# An antibody Fv against a Balneolales copper-binding protein

The target is a copper-binding protein from Balneolales, or possibly one domain of it.

Target sequence: MTHNRLLPLLLFAFLPFSFASCGEKEPAAADEVYEVRGRYLSTDMRGESISVVHETIPDVMNAMRMSLRIDDPTVSDGLQTGDVIRFDMVRTEAGWYARNIEVLPPETELDLPENLQDVGLPQ

Starting Fv: VH: EVQLVESGGGLVQPGGSLRLSCATSGFDFDSYSMSWVRQPPGKALEWLGFILSEEFLGTTEYSASVKGRFSISRDNSQSILYLQMNTLRAEDSATYYCARAFGFGQILGYWGQGTSVTVSS VL: DIVMTQSPSSLAVSAGEKVTMSCKSSQSLYESRIKKNFLAWYQQKPGQSPKLLIYWASTRYSGVPDRFTGSGSGTDFTLTINGVQAEDLAVYYCKQDTYLSTFGGGTKLELK

In silico complex, binder last:
């Protein structure tokens, strides 16, 4: 009867689950991987996460600014605030990761709600 | 079952600071996004900001009216939500509510009773 | 910021009547890739905290009587109370949730 499923449940309901525990091998849970575009804002002081504004992920998540884990600080090397990027947004048991980050041409237009167009940008 | 109890309100001078607490019980606090909302006496509700669940690294966002002056934080070990208010102004006088959300921190299904803040010289 | 405009600011009706109230947004609240309108309705009875009534424009929250109906899409939304009861005396707020949420100014329902 745990009630905490409502918020992450929309995302959790898409996890591929398997069952089997009668002495048989349990199937591995697969990470959810979404190819996403967004705008890089910053890396945290410890190099453990980045802040991005990402486009809507169909049927999963509306566009928003969020912090995403990175595997190590070098993942964000060379990024500058405002860079338009394409990356893999990966949901794991440890949380959401940003992986395989590629900088796109700066003129690339992101499909963002008006109230997200300038979030996290100077002036 | 689900309980949200705000505290820490009171009288404060302009330019001062105040920290509000929202003690929670009856649910797995770590798994929920939370919001702060205020209501000046006799006026409309105003959303102030959210803090996302642990899965989303406690990402925060703020309304333009309080960004840079207010800070939302959470203590998952004690199941307490905080609102740090700095550089207070007369227009910050209001009842302050904490709320538990579903969705991505914005659909507010449970609300506390509120705590009153008065900013007056 | 997305501006939410509610009308009327107040209205008075007799018990049993049908009530409608309007909420309009300065921008569309419909996200086609999610297939949802990011609009919610809240009720605040005198001296009480707000309560959620409806989310995603038309989905009734648990425990909310079916006399409350949300409708509309895009920029124009309506809350309908079909057969108003004495306990419905309250201020009703809409709130958009596309990202940085904003409330409307409220509609005060009074009983004659």
């Amino acid at each position: 009867m745990t009630h905490n499923r409502l918020l992450p449940l929309l995302l959790f309901a898409f996890l591929p689950f398997s069952f089997a525990s009668c002495g048989e091998k349990e199937p591995a849970a697969a990470d959810e991987v979404y190819e996403v575009r967004g705008r890089y804002l910053s890396t945290d002081m410890r190099g453990e996460s980045i802040s991005v504004v990402h486009e809507t992920i169909p049927d999963v998540m509306n566009a928003m600014r969020m912090s995403l884990r990175i595997d190590d600080p070098t993942v964000s090397d060379g990024l500058q605030t405002g860079d338009v990027i394409r990356f893999d947004m990966v949901r794991t048991e440890a949380g959401w990761y940003a992986r395989n980050i590629e900088v796109l041409p700066p003129e690339t237009e992101l499909d963002l709600p008006e109230n997200l167009q300038d979030v996290g940008l100077p002036q | 079952e689900v309980q949200l109890v705000e505290s820490g309100g009171g009288l404060v001078q302009p330019g001062g600071s105040l920290r509000l607490s929202c003690a929670t019980s009856g649910f797995d606090f770590d798994s929920y996004s939370m919001s702060w909302v205020r209501q000046p006496p006799g006026k409309a509700l105003e959303w102030l900001g959210f803090i996302l669940s642990e899965e989303f690294l406690g990402t925060t966002e703020y309304s333009a009216s309080v960004k840079g002056r207010f800070s939302i934080s959470r203590d998952n070990s004690q199941s307490i939500l905080y609102l740090q208010m700095n550089t207070l102004r007369a227009e910050d006088s209001a009842t302050y509510y904490c709320a538990r959300a579903f969705g991505f921190g914005q659909i507010l299904g449970y609300w506390g009773q509120g705590t009153s803040v008065t900013v007056s010289s | 910021d997305i501006v939410m405009t509610q009308s009327p600011s107040s209205l008075a009706v007799s018990a049993g009547e049908k009530v409608t109230m309007s909420c309009k947004s300065s921008q569309s609240l419909y996200e086609s890739r999610i297939k949802k309108n990011f609009l919610a309705w809240y009720q605040q009875k005198p001296g009480q905290s707000p309560k959620l009534l409806i989310y995603w424009a038309s989905t009734r929250y648990s425990g909310v009587p079916d006399r409350f109906t949300g409708s509309g899409s895009g920029t124009d939304f309506t809350l309908t109370i079909n057969g108003v009861q004495a306990e419905d005396l309250a201020v009703y707020y809409c709130k958009q949730d596309t990202y940085l949420s904003t409330f409307g100014g409220g509609t005060k329902l009074e009983l004659k």

The site centers on a target loop, Glu55 to Ala63, and the following strand, Met64 to Arg69, with Trp96 and the helical Asn115 and Leu116 nearby. Broadly, VL meets the loop and VH the strand. Binder residues are marked VH or VL, and numbering is sequential along each chain.

All structures and binding outcomes here are computed, and none has been measured. Each variant makes one swap in the working design, the best Fv so far.

## The VH loops

Does VH F104P compromise binding?

Result: It doesn't; predicted binding strengthens. In CDR-H3, VH Phe104 rests against target Met61 and Met64, whereas proline only grazes Val60 and Asn62. The Fv shifts, bringing VH Leu52 against target Met64 and giving VH Glu55 a backbone hydrogen bond with target Trp96. Proline is compact and restricts the backbone, so it may help by letting the Fv settle differently. The swap is kept.

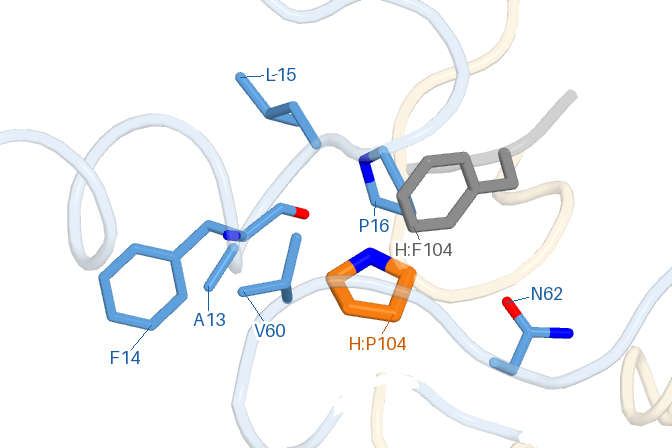
VH F104P near target Val60 and Asn62, with the earlier binder overlaid on the new pose, the old side chain gray, the new orange and target residues blue. Here and below, any dashes link polar atoms that lie close in one sampled model; the text counts only contacts that most of the models share.

Does VH L57S undermine what the working design already does well?

Result: Yes, modelled binding weakens. In CDR-H2, VH Leu57 lies along target Ser67, Leu68 and Arg69, while serine finds no lasting contact. The pose shifts, VH Glu55 loses backbone hydrogen bonds with target Arg69 and Trp96, and VH Thr59 leaves target Met66. Serine is probably too small and polar to cover this stretch of strand. Leucine stays.

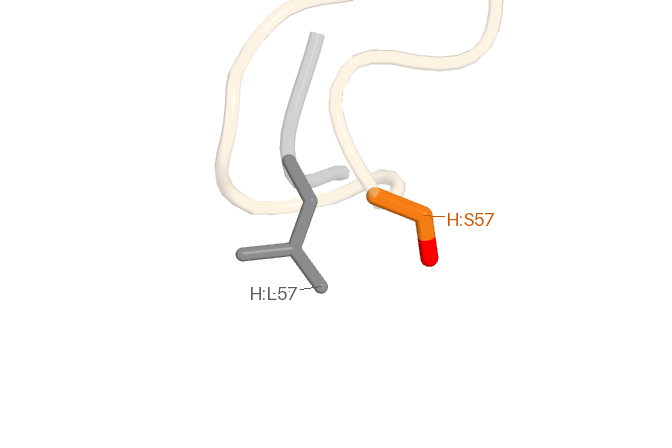
VH L57S, with the earlier binder overlaid on the new pose and no target residue close enough to draw.

## CDR-L1 and the target loop

If you tried VL R33E, what would you anticipate?

Result: A large decline in predicted binding. Both residues touch target Thr56 and Pro58 and make a backbone hydrogen bond with Asp59, but glutamate puts a negative charge near target Asp111. Repulsion is the likely cost. The Fv also shifts, and VH Glu55 loses its backbone bonds with target Arg69 and Trp96. Arginine stays.

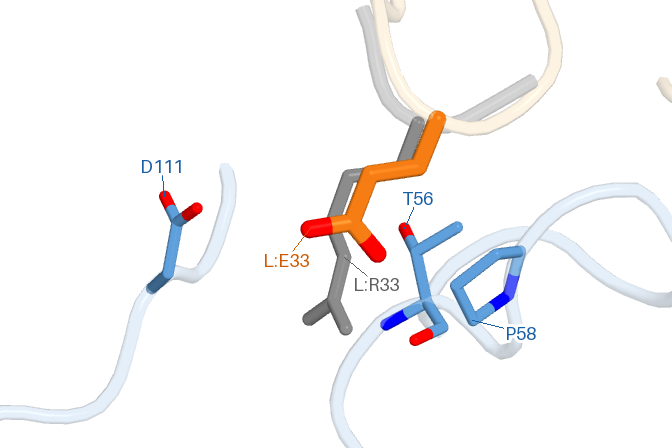
VL R33E beside target Thr56, Pro58 and Asp111.

What's the binding verdict on VL F38S?

Result: Unfavorable, with weaker binding expected. The VL Phe38 ring leans on target Asn62, which serine scarcely reaches. In the shifted pose, VL Arg33 loses its hold on target Pro58 and Asp59. New contacts, including a hydrogen bond from VL Ser32 to target Asp111, apparently cannot replace the ring's broad support of the loop. Phenylalanine stays.

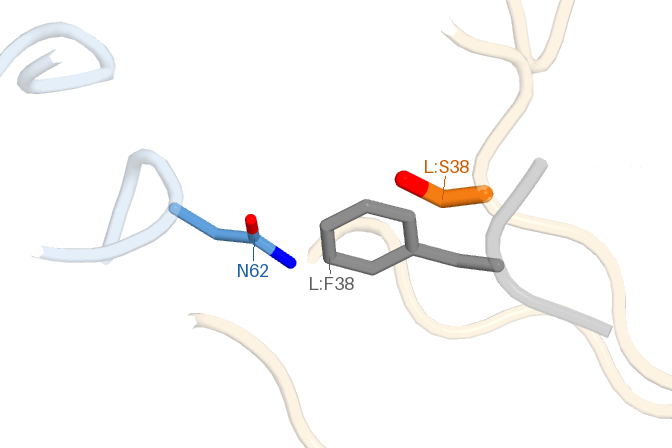
VL F38S beside target Asn62.

How does VL E31N alter the interaction?

Result: The computed interaction is greatly diminished. VL Glu31 only brushes target Thr56, yet with asparagine the Fv cannot be placed reliably. So light a contact does not explain the loss, though glutamate's charge or reach may matter. The swap is dropped.

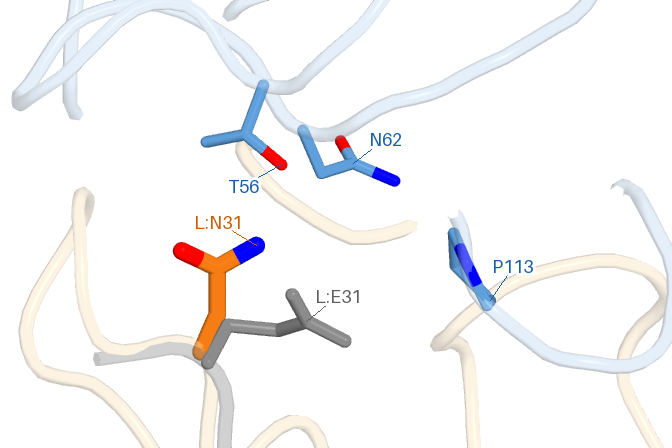
VL E31N overlaid on the earlier pose, with target Thr56, Asn62 and Pro113.

## CDR-L3 and neighboring CDR-L1

Is VL Y99L a gain or a loss?

Result: A large loss, by prediction. In CDR-L3, VL Tyr99 spans target Met64 on the strand and Asn115 and Leu116 on the helix. The leucine variant has no trustworthy pose, so its contacts are unknown, but hydrophobicity alone seems insufficient here. Tyrosine stays.

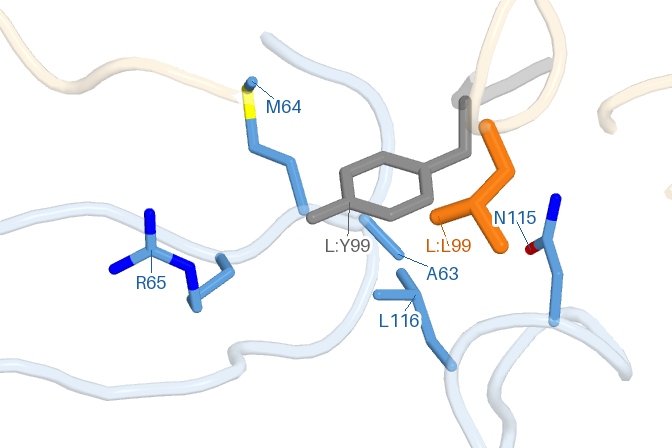
VL Y99L overlaid on the earlier pose, with target Met64, Asn115 and Leu116.

Does VL Y99I compromise binding?

Result: Yes, predicted binding is weaker. The Fv adopts a different pose, in which isoleucine merely skims target Met45 and Arg46 in place of tyrosine's partners Met64, Asn115 and Leu116. A branched aliphatic side chain may fit poorly where the flat ring sits. The swap is dropped.

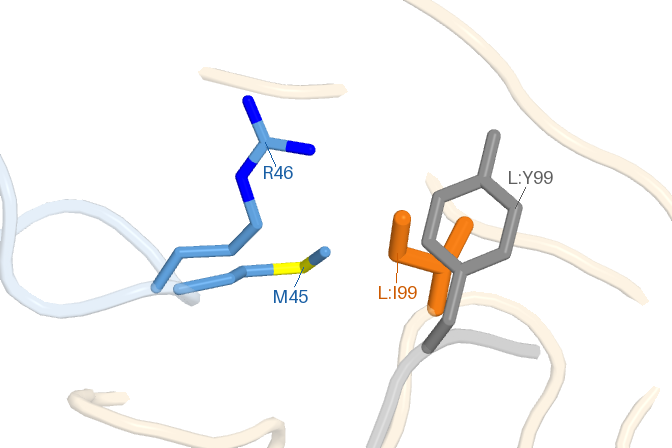
VL Y99I near target Met45 and Arg46, with the earlier binder overlaid on the new pose.

Does VL I34Q undermine the working design?

Result: No, it builds on it, improving modelled binding. VL Ile34 contacts target Thr56, Asp59 and Met61. Glutamine sits against Thr56 and Pro58 and hydrogen-bonds to Asn62 and the Asp59 backbone, so its amide probably suits the loop's polar groups. As the pose shifts, VL Arg33 gains a salt bridge with target Glu55, while VH Leu52 leaves target Met64 and VL Gln27 leaves target Glu114. The swap joins VH F104P in the working design.

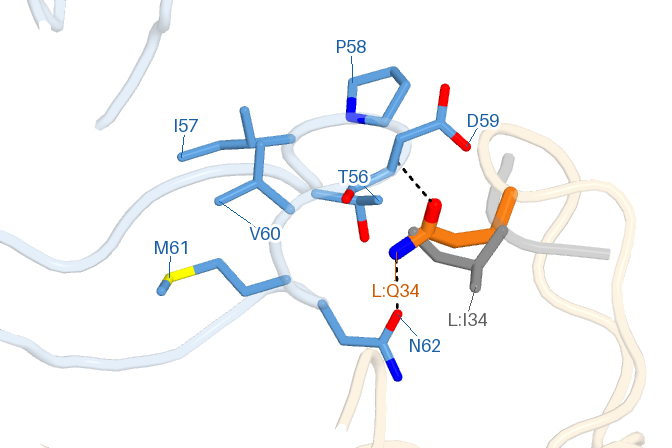
VL I34Q against the target loop from Thr56 to Asn62.

What would you anticipate from VL Y99Q?

Result: A steep decline in computed binding. VL Tyr99 now nestles against target Met64 and Leu116, and glutamine leaves the pose uncertain. A flexible polar amide is presumably a poor substitute for a ring beside these nonpolar residues. Tyrosine stays.

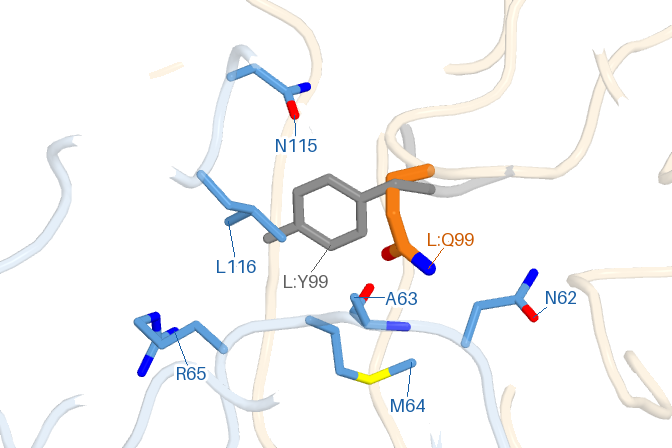
VL Y99Q overlaid on the earlier pose, with target Met64, Asn115 and Leu116.

What's the verdict on VL L100I?

Result: Unfavorable, with much weaker predicted binding. Either side chain makes only glancing contact with target Asn115, so local contacts do not explain it. The pose shifts: VL Gln27 regains target Glu114, but VH Glu54 and VH Glu55 lose backbone hydrogen bonds to target Arg69, and VH Glu54 loses its salt bridge there. Branching closer to the backbone may disturb how the Fv sits. Leucine stays.

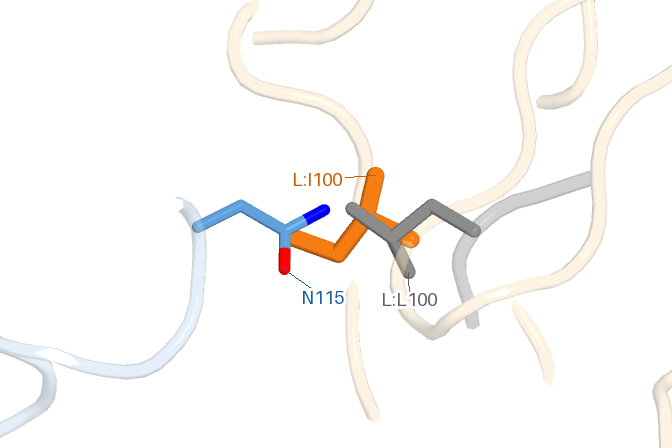
VL L100I beside target Asn115.

## CDR-H2 and the VL loops

How does VH E55F alter the interaction?

Result: The modelled interaction is enhanced. VH Glu55 forms a salt bridge with target Arg91, a backbone hydrogen bond to Arg69, and both a hydrogen bond and packing with Trp96. Phenylalanine keeps only the Trp96 packing, while VH Leu52 returns to target Met64. An aromatic neighbor for tryptophan, with no charge to strip of water, may outweigh the lost polar bonds. The swap is kept.

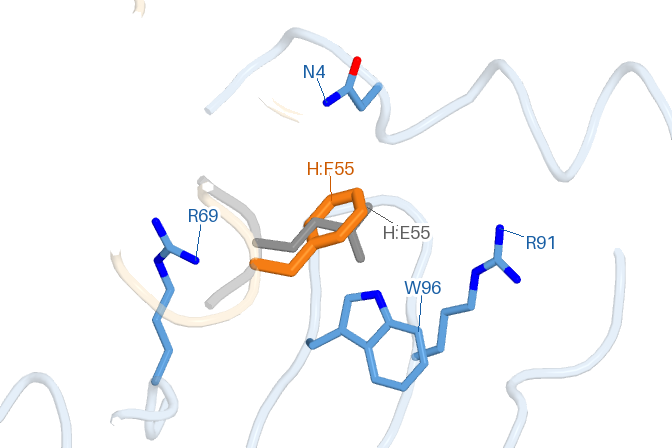
VH E55F with target Arg69, Arg91 and Trp96.

Is VL Y99W a gain or a loss?

Result: A heavy loss is predicted. VL Tyr99 fits against target Met64, Asn115 and Leu116, whereas tryptophan yields no dependable pose. Taken with leucine, isoleucine and glutamine, this suggests a need for tyrosine's particular shape, and perhaps its hydroxyl. The swap is dropped.

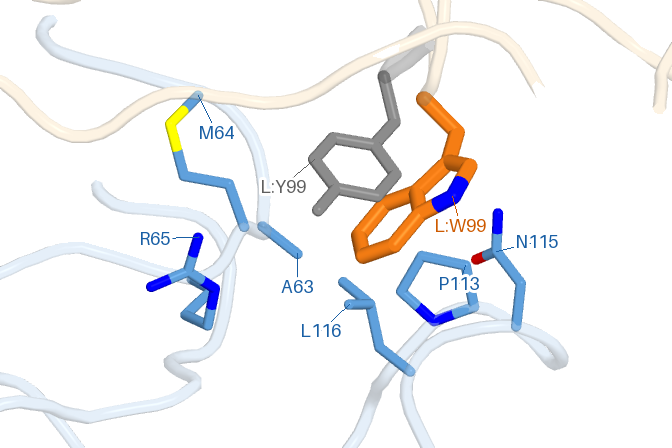
VL Y99W overlaid on the earlier pose, with target Met64, Asn115 and Leu116.

Does VH F56S compromise binding?

Result: Yes, expected binding is severely compromised. VH Phe56 sits against a hydrophobic cluster of target Met61, Met66 and Leu68. With serine the Fv's placement is uncertain, plausibly because a nonpolar anchor is gone. Phenylalanine stays.

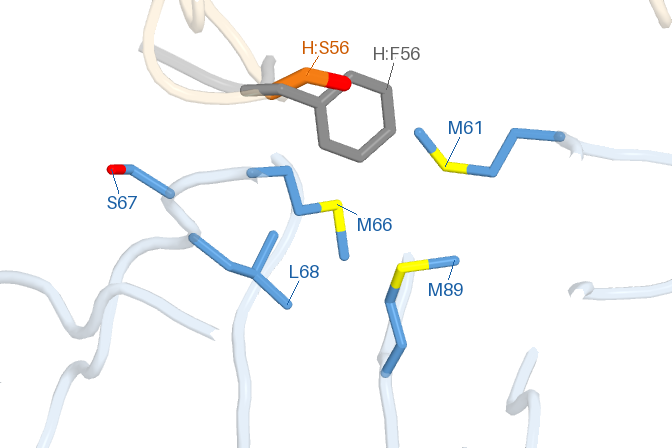
VH F56S overlaid on the earlier pose, with target Met61, Met66 and Leu68.

Does VL E31Y undermine the working design?

Result: Yes, computed binding falls sharply. VL Glu31 now lies against target Thr56 and hydrogen-bonds to it, while tyrosine only grazes target Pro113. The pose shifts, and VL Arg33 loses its contact with target Thr56 and its salt bridge with Asp111. Since asparagine also fares badly, glutamate's charge and length may help organize CDR-L1. Glutamate stays.

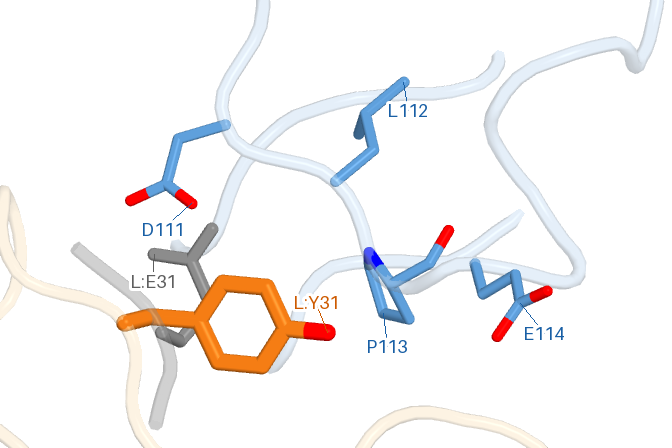
VL E31Y near target Asp111 to Glu114, with the earlier binder overlaid on the new pose.

## The whole interface

The best design carries VH F104P/E55F and VL I34Q. Its predicted binding is far better than the starting Fv's, and its interface is modelled with confidence.

Final Fv: VH: EVQLVESGGGLVQPGGSLRLSCATSGFDFDSYSMSWVRQPPGKALEWLGFILSEFFLGTTEYSASVKGRFSISRDNSQSILYLQMNTLRAEDSATYYCARAFGPGQILGYWGQGTSVTVSS VL: DIVMTQSPSSLAVSAGEKVTMSCKSSQSLYESRQKKNFLAWYQQKPGQSPKLLIYWASTRYSGVPDRFTGSGSGTDFTLTINGVQAEDLAVYYCKQDTYLSTFGGGTKLELK

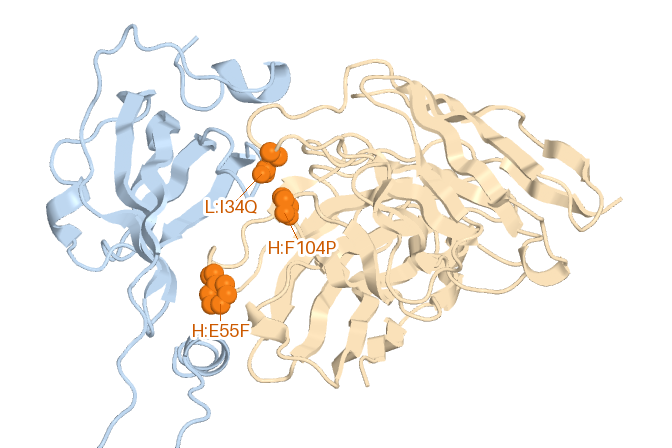
The final complex, with the target pale blue, the binder pale orange and the side chains of VH F104P/E55F and VL I34Q as orange spheres.

Around the target strand, the predictions favor large nonpolar side chains: VH Phe55 on target Trp96, VH Phe56 on target Met61, Met66 and Leu68, and VH Leu57 along target Ser67 to Arg69. Acidic VH Glu54 and VH Glu61 flank them, pairing with target Arg69 and Arg65, though neither is varied. At VH 104, proline is preferred to phenylalanine.

Along the target loop, they favor polar partners: VL Glu31 for target Thr56, VL Gln34 for target Asp59 and Asn62, and positive VL Arg33 for target Glu55 and Asp111. Two rings add support, VL Phe38 on target Asn62 and VL Tyr99 between target Met64 and the helix.

The predictions disfavor serine in place of the large packing residues, a negative charge at VL 33, and every replacement tried for VL Glu31 or VL Tyr99. They also caution against treating a lightly contacting residue as free to change, since VL Leu100 does not tolerate even isoleucine.